# Tuning a nanobody against an sce7726 family protein

The target is an sce7726 family protein from Enterobacterales, possibly just one domain of it. The site is largely helical and mixes charged side chains, especially lysines, with hydrophobic ones.

Target sequence: MDELSFKLKIANYFNETPDKIINFEYPFDYNKRRCDVLIVENDSVTAIEIKSNIDKLTNLKEQLFSYYQAFNTVYVACGDKHINEIKRIKGRFGIIYINNNEIKIVRKAKLKKTLNTRMILDMLDKTSLEKVIGIKMPTKQELIELILITYSQTEIQKIYYKTLKNKLSPIHKIFLKEKGKHITQEDIALLTLKSTRLSIN

Starting binder, a 118-residue nanobody: QVQLVQSGGGLVQAGGSLRLSCAASVRTLHKYDVGWYRQAPGKQRELVADIIGVGITSYADSGKGRFTISRDNAKNTVYLQMNRLKPEDTAVYYCHAESLSDPDDSAWGQGTQVTVSS

Predicted complex (target, then binder):
Amino acid sequence: MDELSFKLKIANYFNETPDKIINFEYPFDYNKRRCDVLIVENDSVTAIEIKSNIDKLTNLKEQLFSYYQAFNTVYVACGDKHINEIKRIKGRFGIIYINNNEIKIVRKAKLKKTLNTRMILDMLDKTSLEKVIGIKMPTKQELIELILITYSQTEIQKIYYKTLKNKLSPIHKIFLKEKGKHITQEDIALLTLKSTRLSIN
Amino acid sequence: QVQLVQSGGGLVQAGGSLRLSCAASVRTLHKYDVGWYRQAPGKQRELVADIIGVGITSYADSGKGRFTISRDNAKNTVYLQMNRLKPEDTAVYYCHAESLSDPDDSAWGQGTQVTVSS
């Protein structure tokens, strides 16, 4: 089972609630990593790392440490090849087991309430940060520093959830309007690609 | 705890404009999630527009392109500018503020009637 097959099953599993915004390949960790699956809710963000049968687990611990900085709940999704090894790894992450017939949560993620404020602000685009603080600055870093001294930890996390939701909502609405009974590869591509029409916002 | 006082509203012909105001008791209104909601008779209260930070805005489809939410920090006031009004916009409009740091610090405004005639 390849990564696309995992994404299709995950998207179908979470498709039943329209208040959960799903996105794929979202950059984080100062653009050094991409989140395979991102799920945005009102007051939390979930990330899912996909470990396909061809993937190695050698860097998983380091990857998860980066995930914990930006996301409230973190899951590792895997199939038969990796499930037993991943279950033996301790940590905050939950485990989603996926095969051809089913998808199920075999270990629940531990909620992380406190996120890295600098990292989550970096995940927002410069235009959004300008609207948060009401000032234009030459660099994104300057805007982040102003926000860090203006808002508390809790306030920054609320801004992060809302801003992500606002950014991803338009493409997610198109997905909900256009999807059929079964989610397709084109639906995954829509939720991954930045279209010219959506990028003007 | 935040307190909100609304003003504006009234009767207007279709195609007209109104501006609603929501004045807050706090000087730090930019630290609140502020929204405009509306409720027509027999319907659920629905979000129309909201603003967080100085200018992170979003809009419901029903008013998108016609309604603008904005903030005046000097007056501690949030506005809803409603243009090209339709009879379907007839409702009681409420502002709501919720502190970004304390969800128990929230309030509704008293409501104002907007009536759009043909």

Numbering runs sequentially along each chain rather than following an antibody scheme. All structures and outcomes here are computational: a predicted interface, not an experiment, decides how each design fares.

At the start, the binder's CDR1 rests on target Y151 and E155, CDR2 lies along target K131 to G134 and reaches I159 and K162, and CDR3 meets target E155, K158 and I159. Each design is made from and compared with the best so far, called the current lead.

## E98G

Binder E98, in CDR3, only grazes target K158. What happens when glycine takes its place?

Predicted affinity increases, and this design becomes the current lead. G98 makes no persistent target contact, so the contacts do not explain the gain. Glycine may let the loop settle more comfortably.

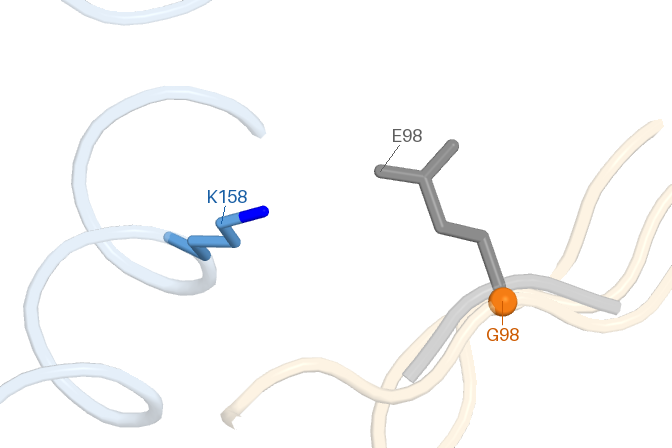
E98G near target K158, with the old side chain in gray, the new one in orange and target residues in blue. These views use one predicted model apiece and draw its polar contacts as dashes; the text goes by what most predictions agree on, which may be fewer bonds.

## L100W

Binder L100, in CDR3, lies against target E155, K158 and I159. How does the larger tryptophan fare there?

Predicted affinity falls sharply, and no reliable binding pose emerges. Leucine can nestle between I159 and the carbon stems of the charged residues, where a rigid double ring probably does not fit.

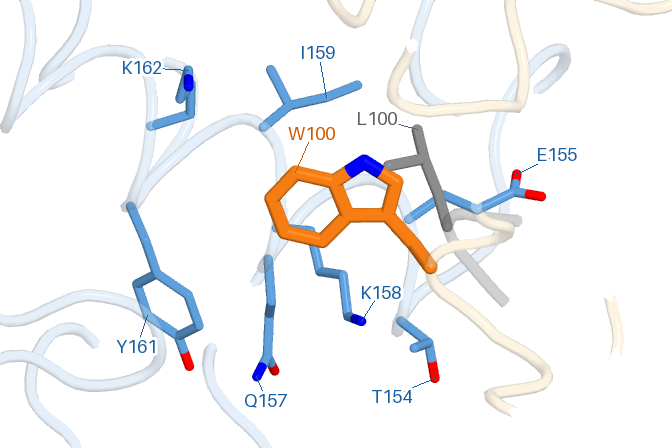
L100W laid onto the earlier design's pose, with target E155, K158, I159 and K162.

## S101T

In the current lead, binder S101 of CDR3 touches target E155 and hydrogen-bonds to it. Threonine keeps the hydroxyl and adds a methyl group. What does that do?

The modelled interface deteriorates greatly. T101 touches target T154 and E155, but the hydrogen bond is gone and binder L100 loses contact with target I159. Branching so near the backbone may shift the loop.

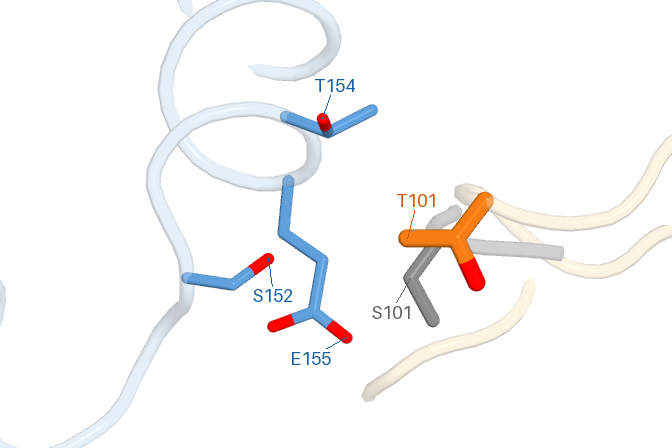
S101T beside target S152, T154 and E155.

## L100E

Glutamate puts a negative charge where binder L100 meets target E155, K158 and I159. How does the site respond?

Predicted binding is much reduced, with no dependable pose. Although K158 offers an opposite charge, the carboxylate would also sit near E155 and hydrophobic I159, probably a poor exchange for leucine's packing.

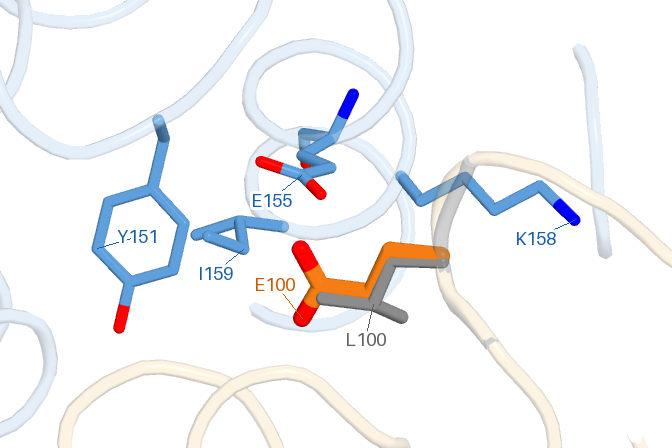
L100E laid onto the earlier design's pose, with target Y151, E155, K158 and I159.

## D50L

Binder D50, in CDR2, forms a salt bridge with target K162. What follows from using leucine, similar in shape but nonpolar?

Predicted affinity drops steeply, and the binder cannot be placed with confidence. Leucine cannot pair with the lysine's charge, which suggests that binder D33, the other partner of K162, is not enough alone.

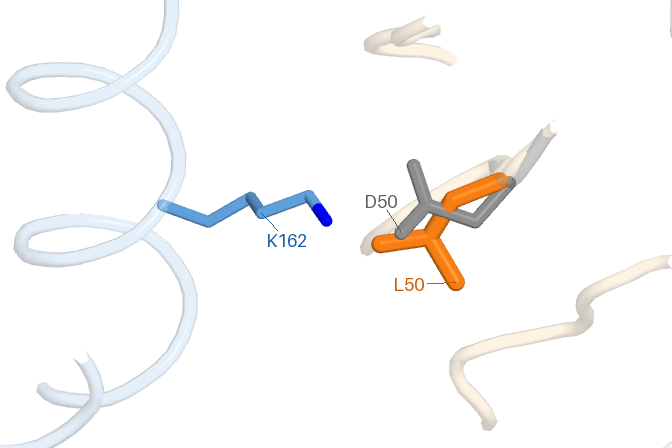
D50L laid onto the earlier design's pose, with target K162.

## S101L

Leucine replaces binder S101, the hydrogen-bond partner of target E155. What is the effect of a larger, hydrophobic group here?

This mutation is expected to reduce affinity severely, and the pose becomes uncertain. Leucine has no hydroxyl to offer the glutamate, and its bulk may crowd the helix.

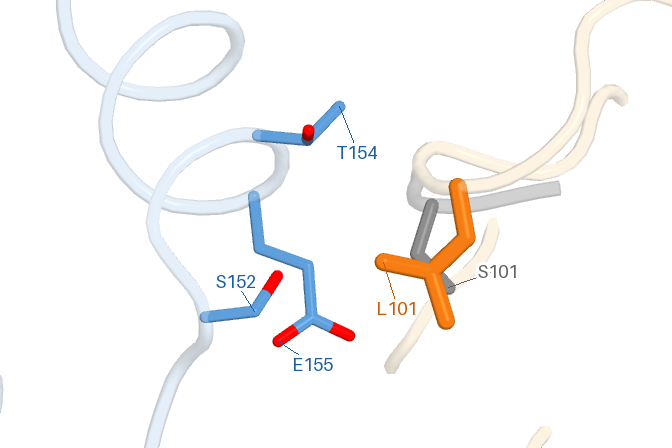
S101L beside target S152, T154 and E155.

## D50V

Binder D50, paired with target K162, now becomes the compact valine. Does the size of the hydrophobic replacement matter?

Predicted affinity again decreases greatly, without a trustworthy pose. Since valine and leucine fare alike, the missing negative charge is a likelier cause than size.

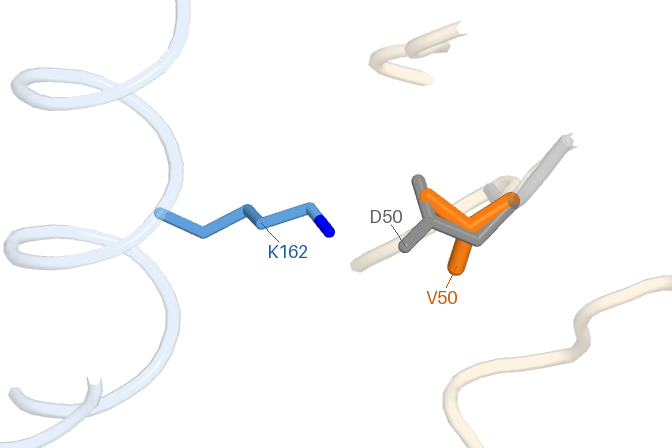
D50V laid onto the earlier design's pose, with target K162.

## L100S

Serine puts a small polar group in place of binder L100, which contacts target E155, K158 and I159. How does a shorter side chain do?

The modelled interface deteriorates badly, leaving no well-defined pose. Serine is probably too short and polar to cover this patch. With the tryptophan and glutamate results, this suggests that both size and hydrophobicity matter.

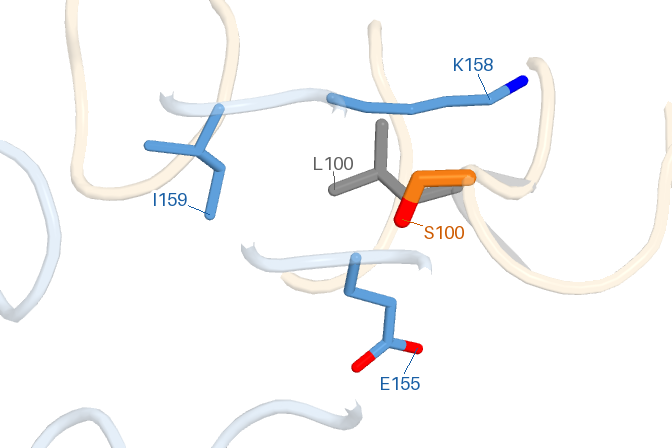
L100S laid onto the earlier design's pose, with target E155, K158 and I159.

## G53E

Binder G53, in CDR2, just brushes target K131, V132 and Y151. What comes of adding a glutamate side chain?

Predicted binding is heavily reduced, and no convincing pose is found. The glycine may mark a spot with little room, or allow a backbone turn that glutamate disfavors. Light contact need not mean free space.

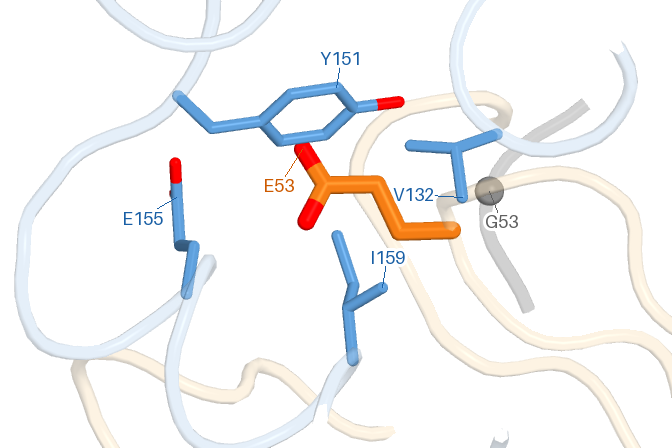
G53E laid onto the earlier design's pose, with target V132, Y151, E155 and I159.

## S101N

Asparagine swaps the hydroxyl of binder S101, bonded to target E155, for an amide. What does a different polar group bring?

Predicted affinity falls, though less than with threonine or leucine. N101 hydrogen-bonds to target S152 and E155 and still touches the latter, but binder L100 loses its packing against target K158. Keeping the bond to E155 may soften the loss, while the extra size seems to disturb the neighboring leucine.

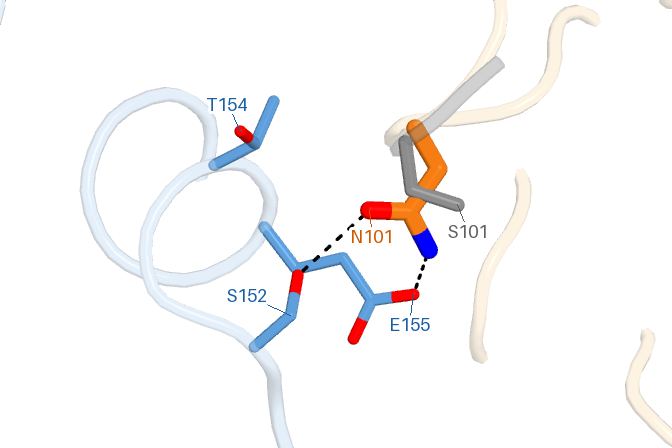
S101N beside target S152, T154 and E155.

## G55Y

The backbone of binder G55, in CDR2, hydrogen-bonds to the backbone of target K131. How does a tyrosine there change things?

Predicted affinity decreases. Y55 keeps that bond and adds packing against target K131 and G134, so the contacts do not account for the result. The loop may depend on glycine's backbone freedom.

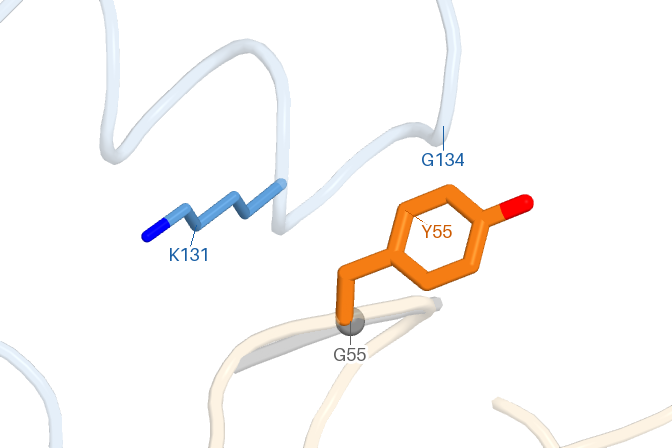
G55Y beside target K131 and G134.

## S101R

Arginine brings a positive charge to the position where binder S101 hydrogen-bonds to target E155. What happens when the two charges are neighbors?

The modelled interface deteriorates sharply, and the pose is no longer reliable. A salt bridge is chemically possible, but arginine is probably too long for this spot. Every replacement tried here is larger than serine, and each lowers predicted affinity.

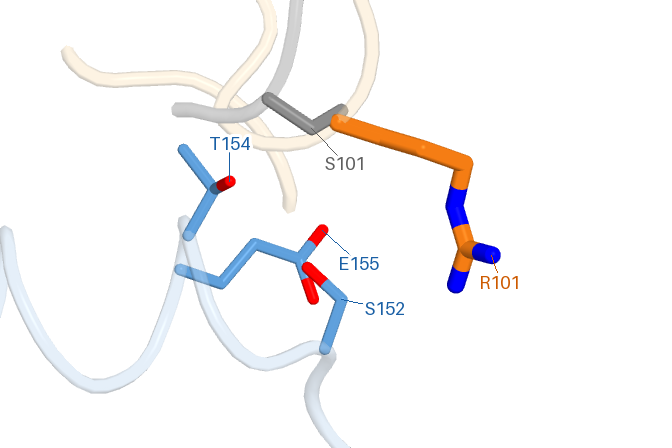
S101R beside target S152, T154 and E155.

## I56Y

Binder I56, in CDR2, rests on target S128, K131 and V132. What does tyrosine make of the same surface?

Predicted affinity rises, and this design becomes the current lead, carrying E98G and I56Y. Y56 keeps those contacts, reaches target T163 and N166, and forms a backbone hydrogen bond with target K131. Binder V54 gives up its own backbone bond to K131 and its packing on V132. The ring probably helps by spanning the two helices.

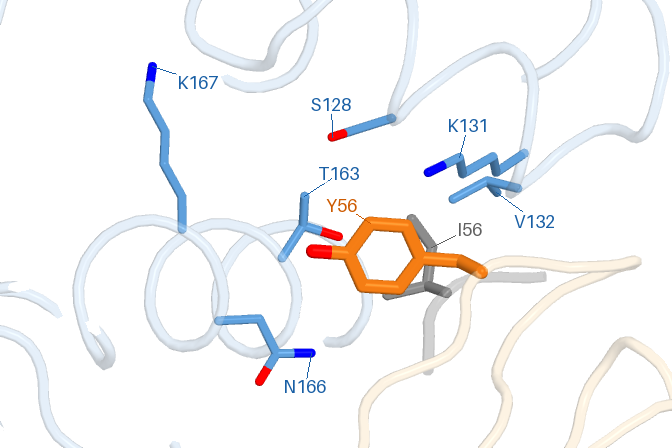
I56Y among target S128, K131, V132, T163 and N166.

## Y56K

Binder Y56 touches target S128, K131, V132, T163 and N166. How does a long, flexible lysine compare?

Predicted binding is greatly reduced, with no credible pose. Lysine lacks the ring's broad face and brings a positive charge near target K131 and K167, either of which could explain the loss.

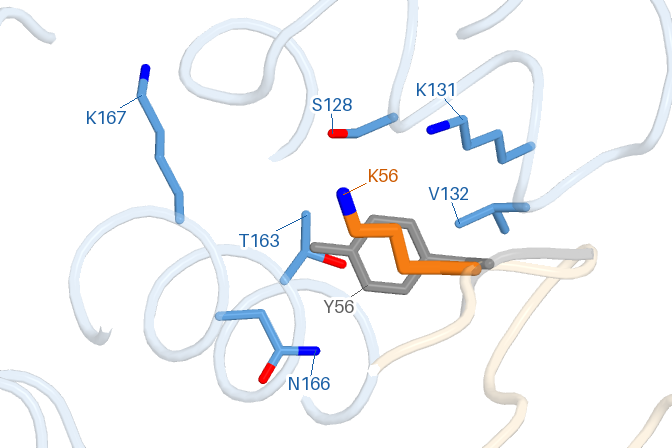
Y56K laid onto the earlier design's pose, with target K131, V132, T163, N166 and K167.

## L100W alongside Y56

Binder L100 still lies on target E155, K158 and I159. Does tryptophan behave differently now that CDR2 has changed?

Once more, predicted affinity falls steeply and the pose is uncertain. The apparent misfit seems local to this patch, and Y56 does not offset it.

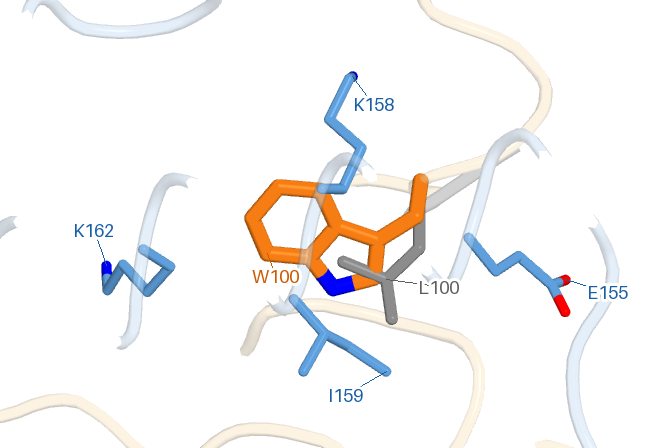
L100W laid onto the earlier design's pose, with target E155, K158, I159 and K162.

## V54F

Binder V54, in CDR2, touches target I133 and G134 and shares a backbone hydrogen bond with target V132. What results from a phenylalanine here?

The modelled interface improves, making this design the current lead. F54 keeps the backbone bond and packs against target V132 and I133, though no longer G134. Binder K31 loses its hydrogen bond to the backbone of target T150. Better cover of the hydrophobic valine and isoleucine probably outweighs these losses.

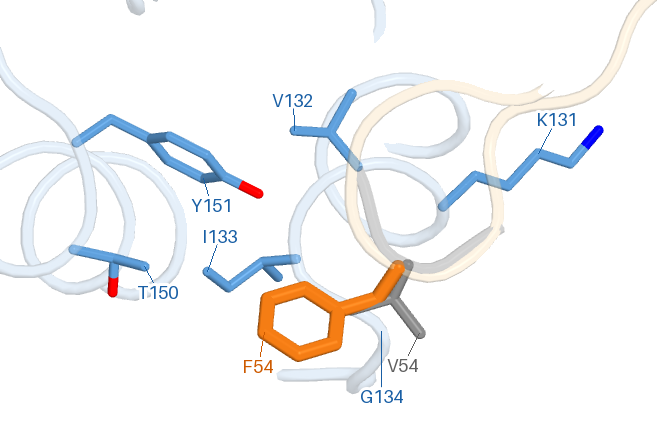
V54F with target K131, V132, I133, G134, T150 and Y151.

## The resulting design

The best design overall combines E98G, I56Y and V54F. Its predicted binding is greatly improved over the start, and its interface is modelled with confidence.

Final sequence: QVQLVQSGGGLVQAGGSLRLSCAASVRTLHKYDVGWYRQAPGKQRELVADIIGFGYTSYADSGKGRFTISRDNAKNTVYLQMNRLKPEDTAVYYCHAGSLSDPDDSAWGQGTQVTVSS

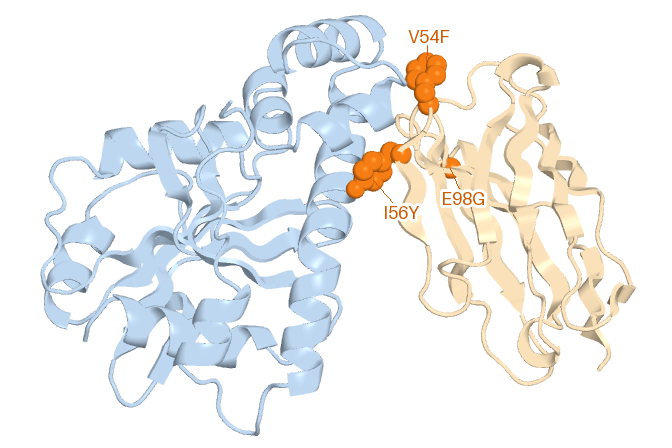
The whole final complex, with the target in pale blue, the binder in pale orange and side chains that differ from the start as orange spheres.

## What this target wants from a binder

The predictions favor aromatic side chains at binder positions 54 and 56: phenylalanine over target V132 and I133, and tyrosine reaching from K131 across to T163 and N166. Around them, CDR2 does best with glycine at 53 and 55 and an acidic residue at 50 to pair with target K162.

In CDR3, they favor leucine at 100 against target E155, K158 and I159, a small serine at 101 beside E155, and glycine over glutamate at 98. Binder H30 and K31 on target Y151, K31 on E155, D33 on K162, and I52 on I159 and K162 also support the modelled interface, though no mutation tests them.

The predictions argue against hydrophobic residues at 50, glutamate at 53, tyrosine at 55, lysine at 56, bulky or polar replacements at 100, and enlarging 101. Added contacts appear to help only where the loop can accommodate them.